The target is a PilZ domain-containing protein from Desulfobacterales: MIENKRKHFRLNSLNLSHVGVYENDLLVRQGMGRTLNVSESGILLETNFPINHKSNVLLSIGLEEDLVDIKGNIVHTILAGKDKYKTGLKINNITKPGLEIVKGYISDFTSKIN

The starting antibody Fv, with heavy (HC) and light (LC) chains each numbered sequentially: VH: EVQLQESGAELMKPGASVKISCKATGYTSTKDAAEWIKQRPGHSLEWIGEIDLALGSTYYNEKVKGKVTFTADASSNTAYMQLSSLTSEDSAVYYCARTNRRNFYWGQGTTLTVSS VL: DIELTQSPATLSVTPGDSVSLSCRASQSISKHLHWYQQKSHESPRLLIKYASTLESGIPSRFSGSGSGTDFTLSINSVETEDFGVYFCQQYNQYPDTFGGGTKLDIK

Modelled complex:
Amino acid sequence: MIENKRKHFRLNSLNLSHVGVYENDLLVRQGMGRTLNVSESGILLETNFPINHKSNVLLSIGLEEDLVDIKGNIVHTILAGKDKYKTGLKINNITKPGLEIVKGYISDFTSKIN
Amino acid sequence: EVQLQESGAELMKPGASVKISCKATGYTSTKDAAEWIKQRPGHSLEWIGEIDLALGSTYYNEKVKGKVTFTADASSNTAYMQLSSLTSEDSAVYYCARTNRRNFYWGQGTTLTVSS
Amino acid sequence: DIELTQSPATLSVTPGDSVSLSCRASQSISKHLHWYQQKSHESPRLLIKYASTLESGIPSRFSGSGSGTDFTLSINSVETEDFGVYFCQQYNQYPDTFGGGTKLDIK
Repeated sequence: MIENKRKHFRLNSLNLSHVGVYENDLLVRQGMGRTLNVSESGILLETNFPINHKSNVLLSIGLEEDLVDIKGNIVHTILAGKDKYKTGLKINNITKPGLEIVKGYISDFTSKIN
Repeated sequence: EVQLQESGAELMKPGASVKISCKATGYTSTKDAAEWIKQRPGHSLEWIGEIDLALGSTYYNEKVKGKVTFTADASSNTAYMQLSSLTSEDSAVYYCARTNRRNFYWGQGTTLTVSS
Repeated sequence: DIELTQSPATLSVTPGDSVSLSCRASQSISKHLHWYQQKSHESPRLLIKYASTLESGIPSRFSGSGSGTDFTLSINSVETEDFGVYFCQQYNQYPDTFGGGTKLDIK
């Protein structure tokens, strides 16, 4: 069977995010979406609009009381229902402090379910 | 009180491997990273990398690829750094630090000497 | 990698003088910068975190300022215990980097 391709644990959680879509450093679309899962290296994003796979995406994600800015590259995007698009993002730019917030959110959640 | 205790000084031959430990006592955190910093005589501080103690994820400075491996033992609150294929360039003081958004503590340093 | 340039390399002063030490980043690091003091044969001691927040237990004569690329550590009325080497560290992005240090000497 195909080996596990993910390096980091993914937390299934719904978090609101502002979504900025950039092509050649120009903002071509923005809106709101939500994360469907989050990890240290990747995010599954749901929007009501498609995202061009050649775009760069800037997210501002609400994680409890923190706001984290993340830039990501599109791995894939699919139509997943009426006016729902799921986009897999690989994180390509996050500050070290921002990543610490993400990691803390993941570990806090896992300690609560134990 | 919080204390970080590193393993003692090491004298090693070229080509060998060494494992340096960093044990924390006096505090608990679910959001800590154990970070490792190198300081050669006459040089500035060099960040080697880190291991997240809750999640186990690691980040290495590209300059140490293939040289360094991080592990941790949560039950003893101890982080480890293994250096392989030692050369004289690895002779330095190695510090561990335990960090999160609110805390930052340094160990006393481990002196590693690699001689022919 | 983000380069941190500290200046001056050495600063000789008389106790009671006030001094400023500079750290400049090759690109913006917001305020994600720490200042350390290191004395001979000791580990670095954190003085200032997040560019301007004084660490608990550090005398109030130390202060930090700056954002983006230009940062300053100020010591108001230097005391003999302040002599040593001062380093800045950026933690905005991997890998963390340190400046080359400023040595504070007694004149």

All structures and binding changes here are computed predictions, not laboratory measurements.

Round 1. Is the variant with HC leucine 55 to phenylalanine and LC tyrosine 91 to valine going to bind the target worse?

Result: Yes, it is predicted to bind worse, so the starting design remains the baseline. HC Phe55 keeps leucine's contact with target Ile106 but trades Lys103 for Ser107, and HC Glu50 loses its salt bridge to target Lys103. LC Val91 only grazes target Pro97, where the tyrosine rested, although LC His32 gains contact with target Thr95.

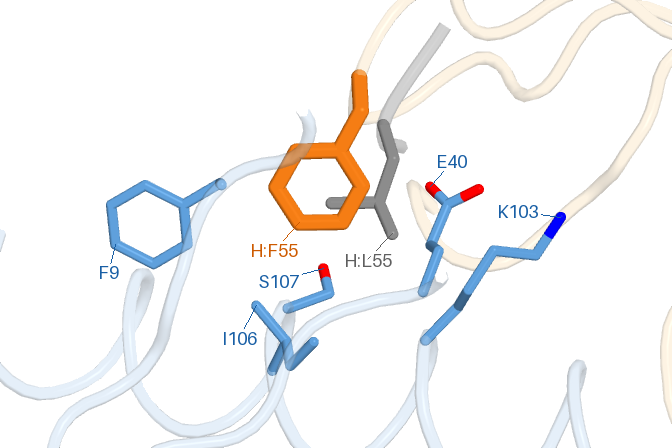
HC leucine 55 to phenylalanine, with the old side chain gray, the new one orange, and target residues including Lys103, Ile106 and Ser107 blue. The close-ups each come from a single predicted structure, whose polar contacts are dashed; the text counts only contacts that most of the models share.

Round 2. Do HC serine 57 to tyrosine, HC tyrosine 59 to lysine and LC glutamine 93 to glutamate reduce affinity for the target?

Result: Yes, they reduce predicted affinity. Both original HC residues hydrogen-bond to target Glu40, and both bonds disappear. HC Tyr57 lies against target Glu40 and Lys103 instead, while HC Lys59 finds no lasting partner, giving up target Leu99. LC position 93 stays marginal, so the HC losses are the likelier cause.

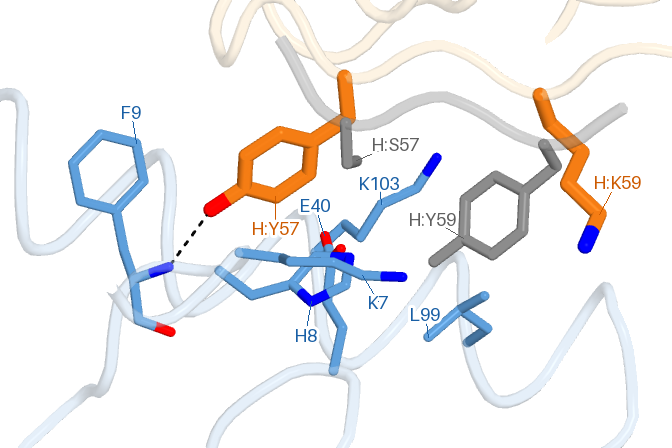
HC serine 57 to tyrosine and tyrosine 59 to lysine, with target Glu40, Leu99 and Lys103.

Round 3. Do LC histidine 32 to tryptophan and LC asparagine 92 to aspartate weaken the interaction?

Result: Yes, they greatly weaken the modelled interaction. LC Trp32 still sits against target Pro97, and LC Asp92 keeps the backbone hydrogen bond to target Lys96 while adding contact with Thr95. LC Lys31 even gains a salt bridge to target Asp66. The contacts do not explain this decline.

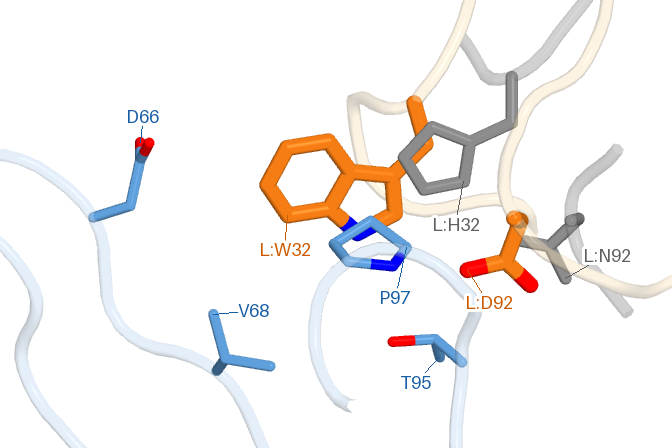
LC asparagine 92 to aspartate and histidine 32 to tryptophan, with target Asp66, Thr95 and Pro97.

Round 4. Could you assess whether HC leucine 55 to glycine and HC arginine 101 to lysine make a better or a worse binder?

Result: A much worse binder, by prediction. Glycine has no side chain to cover target Lys103 and Ile106. HC Lys101 keeps arginine's charge but neither its salt bridge to target Asp66 nor its packing against Ile101, perhaps for lack of reach. The links from HC Glu50 to target Lys103 and HC Ser57 to target Glu40 also go.

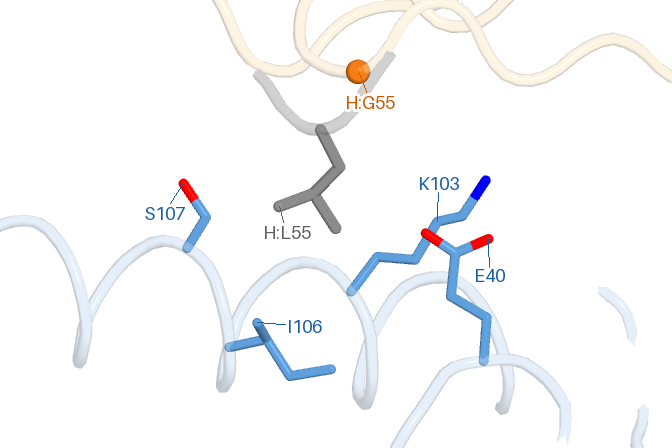
HC leucine 55 to glycine, with target Glu40, Lys103 and Ile106.

Round 5. Is the variant with HC lysine 31 to proline and HC arginine 101 to serine going to bind worse?

Result: Yes, far worse in the prediction, with no reliable placement on the target. In the baseline, HC Lys31 pairs with target Asp108 and touches Gly104, while HC Arg101 pairs with target Asp66. Removing both positive charges plausibly costs two anchors, and proline may also distort its loop.

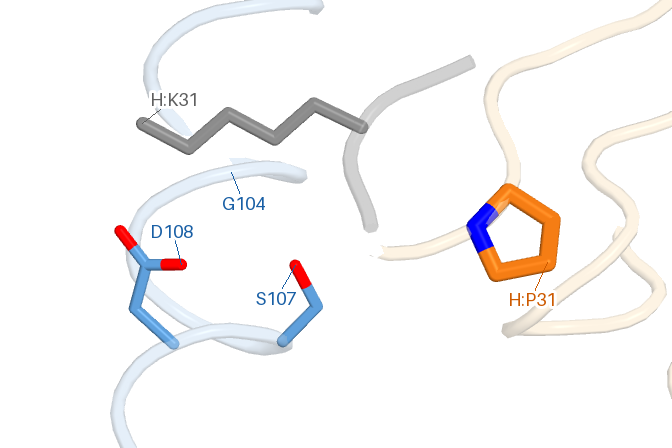
HC lysine 31 to proline, laid onto the baseline pose beside target Gly104, Ser107 and Asp108.

Round 6. Do HC arginine 101 to lysine and LC tyrosine 91 to histidine reduce affinity?

Result: Yes, computed affinity falls. LC His91 retains the contact with target Pro97, adds one with Lys96 and hydrogen-bonds to Glu100. However, HC Lys101 lets go of target Asp66 and Ile101. Losing arginine's broad, hydrogen-bonding guanidinium group may outweigh whatever the histidine adds.

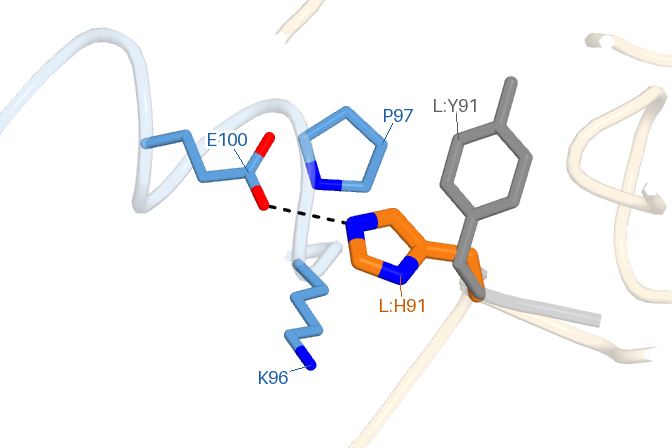
LC tyrosine 91 to histidine, with target Lys96, Pro97 and Glu100.

Round 7. Do LC histidine 32 to lysine and LC glutamine 93 to aspartate weaken the interaction?

Result: Yes, the predicted interaction is much weaker, and its geometry is uncertain. Lysine puts a flexible, charged chain where the histidine ring lay against target Pro97. LC Gln93 only brushes target Lys96, so the lost ring is the more obvious suspect, though the two effects cannot be separated.

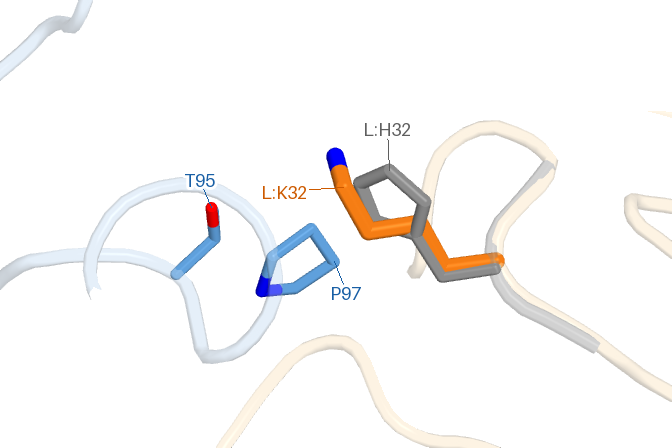
LC histidine 32 to lysine, overlaid on the baseline pose with target Thr95 and Pro97.

Round 8. Would you judge whether HC leucine 55 to phenylalanine and LC tyrosine 94 to phenylalanine give a better or a worse binder?

Result: A far worse binder is predicted. Both positions keep their partners: target Lys103 and Ile106 for HC Phe55, and target Lys96 and Leu99 for LC Phe94. As in round 1, HC Glu50 loses its bridge to target Lys103, hinting that HC Phe55 disturbs that lysine. This hardly accounts for the size of the drop.

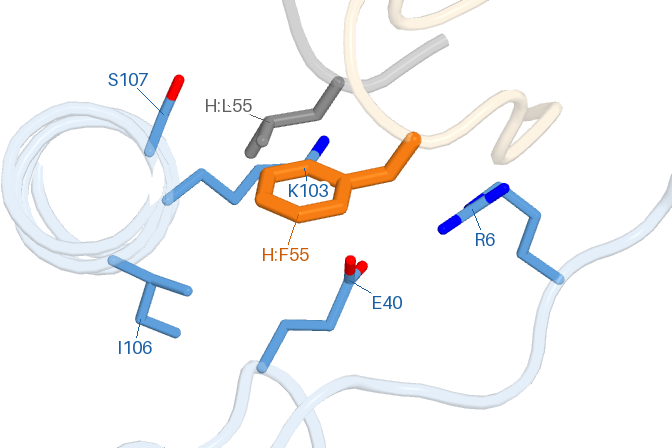
HC leucine 55 to phenylalanine, with target Glu40, Lys103 and Ile106.

Round 9. Is the variant with HC leucine 55 to tryptophan and LC tyrosine 91 to valine going to bind worse?

Result: Yes, it is expected to bind far worse, and no trustworthy arrangement emerges. Round 1 has the same LC valine and suffers less, so the extra penalty points to tryptophan rather than phenylalanine at HC position 55. Its double ring may be too bulky for leucine's place against target Lys103 and Ile106.

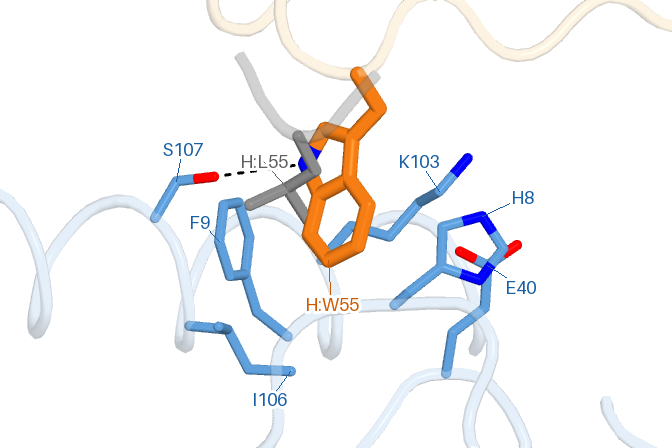
HC leucine 55 to tryptophan, with target Lys103, Ile106 and Ser107.

Round 10. Do HC aspartate 52 to tyrosine, HC arginine 101 to lysine and LC aspartate 96 to tyrosine reduce affinity?

Result: Yes, predicted affinity drops sharply, leaving the new contacts unknown. In the baseline, HC Asp52 pairs with target Lys103 and LC Asp96 with target Lys96. Large neutral rings cannot supply those salt bridges, and lysine at HC position 101 has already failed to hold target Asp66. Any of the three could contribute.

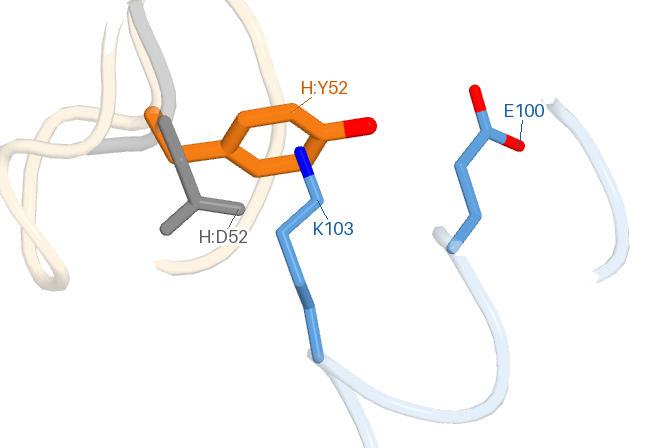
HC aspartate 52 to tyrosine, laid onto the baseline pose with target Glu100 and Lys103.

Round 11. Do HC serine 57 to threonine and HC tyrosine 59 to glycine weaken the interaction?

Result: Yes, they weaken it in the model. Threonine preserves the hydrogen bond to target Glu40 and adds packing there and on His8. Glycine, however, forfeits tyrosine's hold on target Glu40 and Leu99. Salt bridges from HC Glu50 to target Lys96 and HC Asp52 to target Lys103 also vanish, suggesting that the ring helps organize its neighbors.

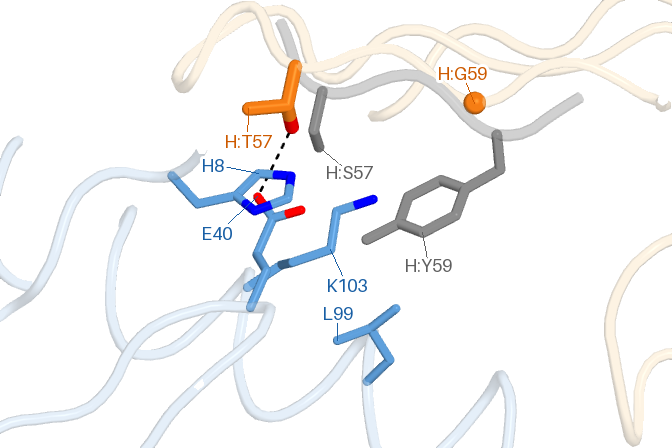
HC serine 57 to threonine and tyrosine 59 to glycine, with target His8, Glu40 and Leu99.

Round 12. Could you assess whether HC alanine 54 to lysine and LC tyrosine 94 to leucine make a better or a worse binder?

Result: A better binder is predicted, and both replacements enter the baseline. Where alanine scarcely reaches target Ser107, the longer HC Lys54 hydrogen-bonds to that residue's backbone and to target Ser111. LC Leu94 stays against target Lys96 but releases Leu99, and HC Asp52 loses its bridge to target Lys103. The new hydrogen bonds plausibly drive the gain, though neither replacement is tested alone.

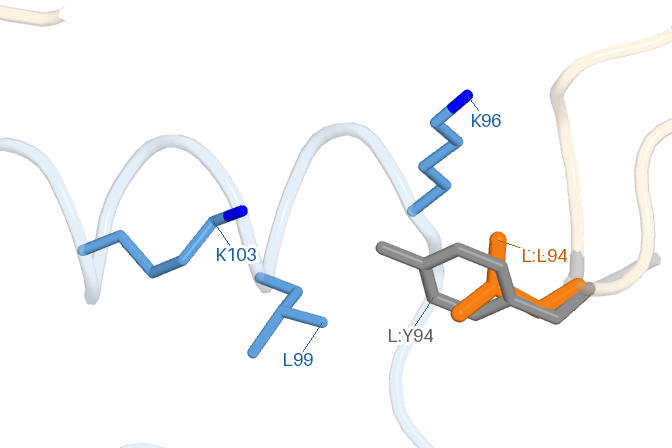
LC tyrosine 94 to leucine, with target Lys96, Leu99 and Lys103.

Round 13. Is the variant with LC leucine 94 to serine and LC aspartate 96 to serine going to bind worse?

Result: Yes, it is predicted to be far worse than the new baseline, with no dependable binding geometry. LC Leu94 and Asp96 both press against target Lys96, and the aspartate also pairs with its charge. Two small, neutral serines probably leave that lysine poorly enclosed.

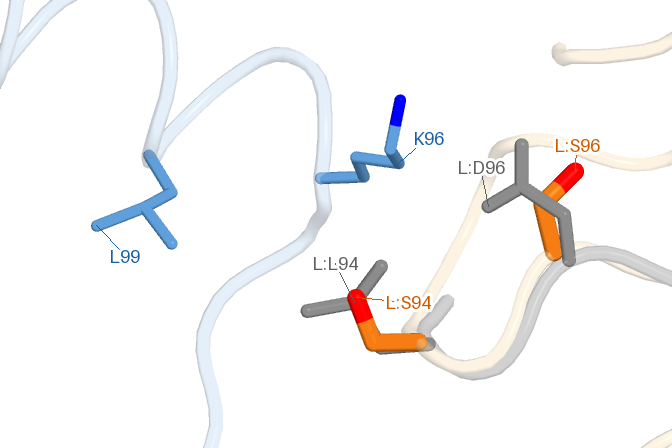
LC leucine 94 to serine and aspartate 96 to serine, with target Lys96 and Leu99.

Round 14. Do HC lysine 31 to arginine and HC serine 57 to isoleucine reduce affinity?

Result: Yes, they greatly reduce expected affinity, and the complex cannot be modelled with confidence. Isoleucine lacks the hydroxyl with which serine can bond to target Glu40. HC Lys31 only skims target Gly104 in this baseline, and arginine preserves its charge, though the larger tip could also be at fault.

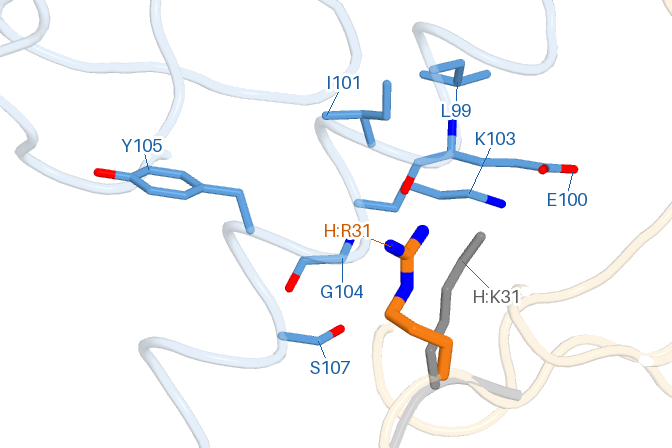
HC lysine 31 to arginine, superimposed on the baseline pose near target Glu100, Gly104 and Ser107.

Round 15. Do HC aspartate 52 to tyrosine, HC leucine 55 to glutamine and HC serine 57 to threonine weaken the interaction?

Result: Yes, the computed interaction weakens severely, with no convincing fit. Threonine can keep serine's bond to target Glu40, as round 11 shows. Suspicion therefore falls around target Lys103, where a bulky tyrosine replaces a lightly touching aspartate and polar glutamine replaces leucine's hydrophobic surface.

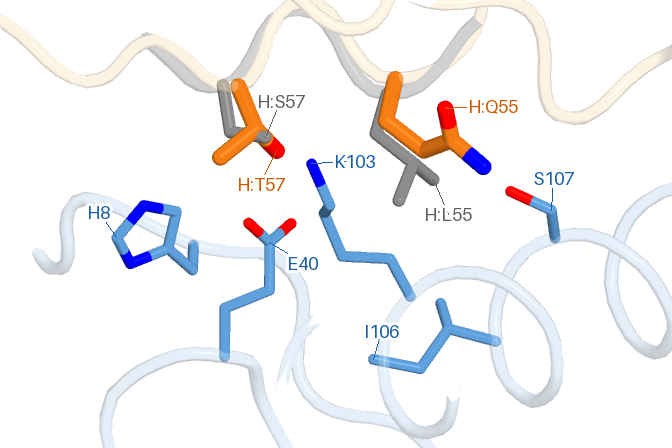
HC leucine 55 to glutamine and serine 57 to threonine, laid onto the baseline pose with target Glu40, Lys103 and Ile106.

Round 16. Would you judge whether HC glutamate 35 to glutamine and LC asparagine 92 to tryptophan give a better or a worse binder?

Result: Neither; predicted binding stays comparable, and the baseline is unchanged. Neutral HC Gln35 gives up a salt bridge to target Lys96. LC Trp92 keeps the backbone bond to that lysine and adds packing against target Thr95. HC Asp52 regains its bridge to target Lys103, and HC Arg101 reaches target Pro97 and Glu100, so gains may offset the loss.

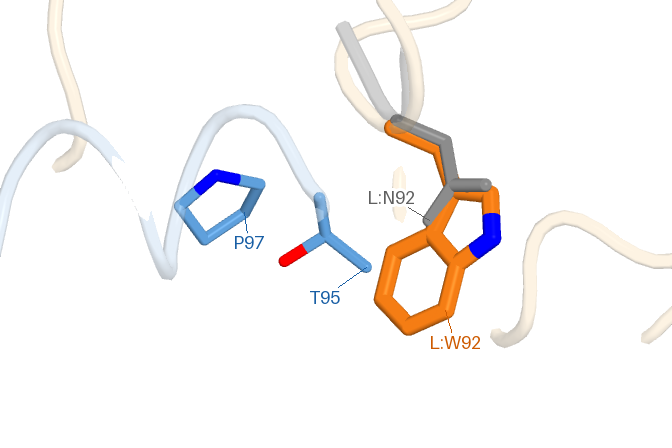
LC asparagine 92 to tryptophan, with target Thr95 and Pro97.

Round 17. Is the variant with HC alanine 33 to serine, LC lysine 31 to serine and LC glutamine 93 to arginine going to bind worse?

Result: No, it is predicted to bind better, and all three replacements carry forward. HC Ser33 hydrogen-bonds to target Lys103, where alanine had no stable contact. LC position 31 stays off the target, and LC Arg93 merely brushes target Asn92, Asn93 and Lys96. HC Arg101 also gains contacts with target Glu100 and Ile101. The added HC hydroxyl is a plausible contributor, but its effect is not isolated.

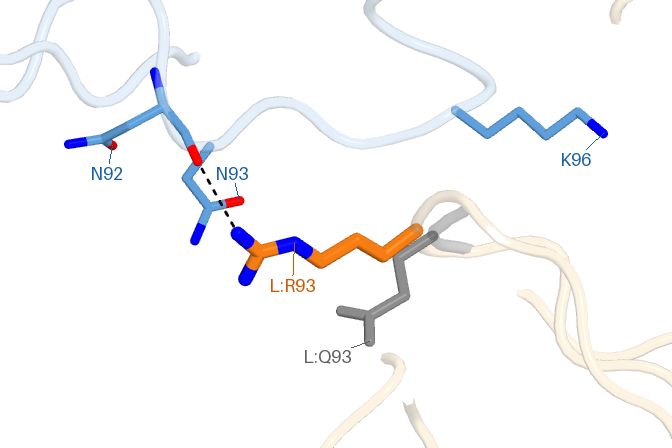
LC glutamine 93 to arginine, with target Asn92, Asn93 and Lys96.

Round 18. Do HC aspartate 52 to serine and LC arginine 93 to methionine reduce affinity?

Result: No, they raise predicted affinity, and both are kept. LC Met93 settles against target Ile94 and Thr95, which may suit a flexible, nonpolar chain better than the loosely touching arginine. HC Ser52 surrenders aspartate's packing and salt bridge with target Lys103, so that pairing appears dispensable. Meanwhile, HC Lys54 switches a hydrogen bond from target Ser111 to the backbone of Thr110.

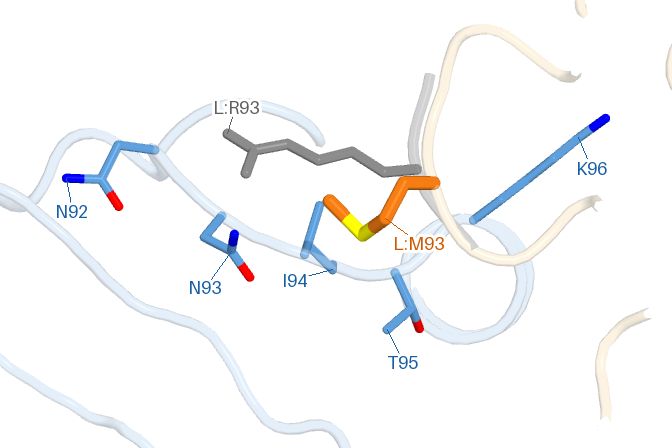
LC arginine 93 to methionine, with target Ile94, Thr95 and Lys96.

The best design comes from round 18 and has a confidently modelled interface, with predicted binding far better than at the start. It carries HC Ser33, Ser52 and Lys54, and LC Ser31, Met93 and Leu94: VH: EVQLQESGAELMKPGASVKISCKATGYTSTKDSAEWIKQRPGHSLEWIGEISLKLGSTYYNEKVKGKVTFTADASSNTAYMQLSSLTSEDSAVYYCARTNRRNFYWGQGTTLTVSS VL: DIELTQSPATLSVTPGDSVSLSCRASQSISSHLHWYQQKSHESPRLLIKYASTLESGIPSRFSGSGSGTDFTLSINSVETEDFGVYFCQQYNMLPDTFGGGTKLDIK

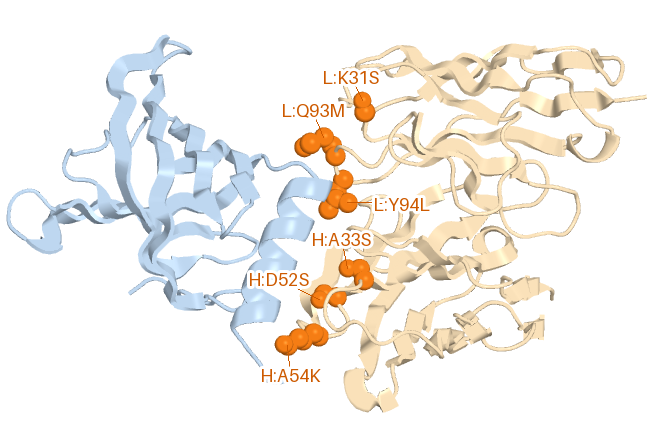
The whole final complex, with the target pale blue, the binder pale orange and side chains that differ from the start as orange spheres.

What does this target want from a binder?

The predictions favor acidic partners for two target lysines: HC Glu35, HC Glu50 and LC Asp96 around Lys96, with HC Glu50 also serving Lys103. Target Lys96 is further held by LC Leu94 and the backbone of LC Asn92. Positive HC Arg101 and Lys31 meet target Asp66 and Asp108, hydroxyl-bearing HC Ser57 and Tyr59 bond to target Glu40, and the rings of LC His32 and Tyr91 cover target Pro97. Medium-sized, aliphatic HC Leu55 fits against target Lys103 and Ile106.

Predicted gains accompany a long hydrogen-bond donor at HC position 54, small serines at HC positions 33 and 52, and a flexible hydrophobic chain at LC position 93. Because replacements come in groups, individual credit and blame remain tentative. Still, the predictions favor avoiding aromatics, glycine or glutamine at HC position 55, tyrosine at HC position 52, lysine or serine in place of HC Arg101, loss of the HC Tyr59 ring, and removal of the charge on LC Asp96.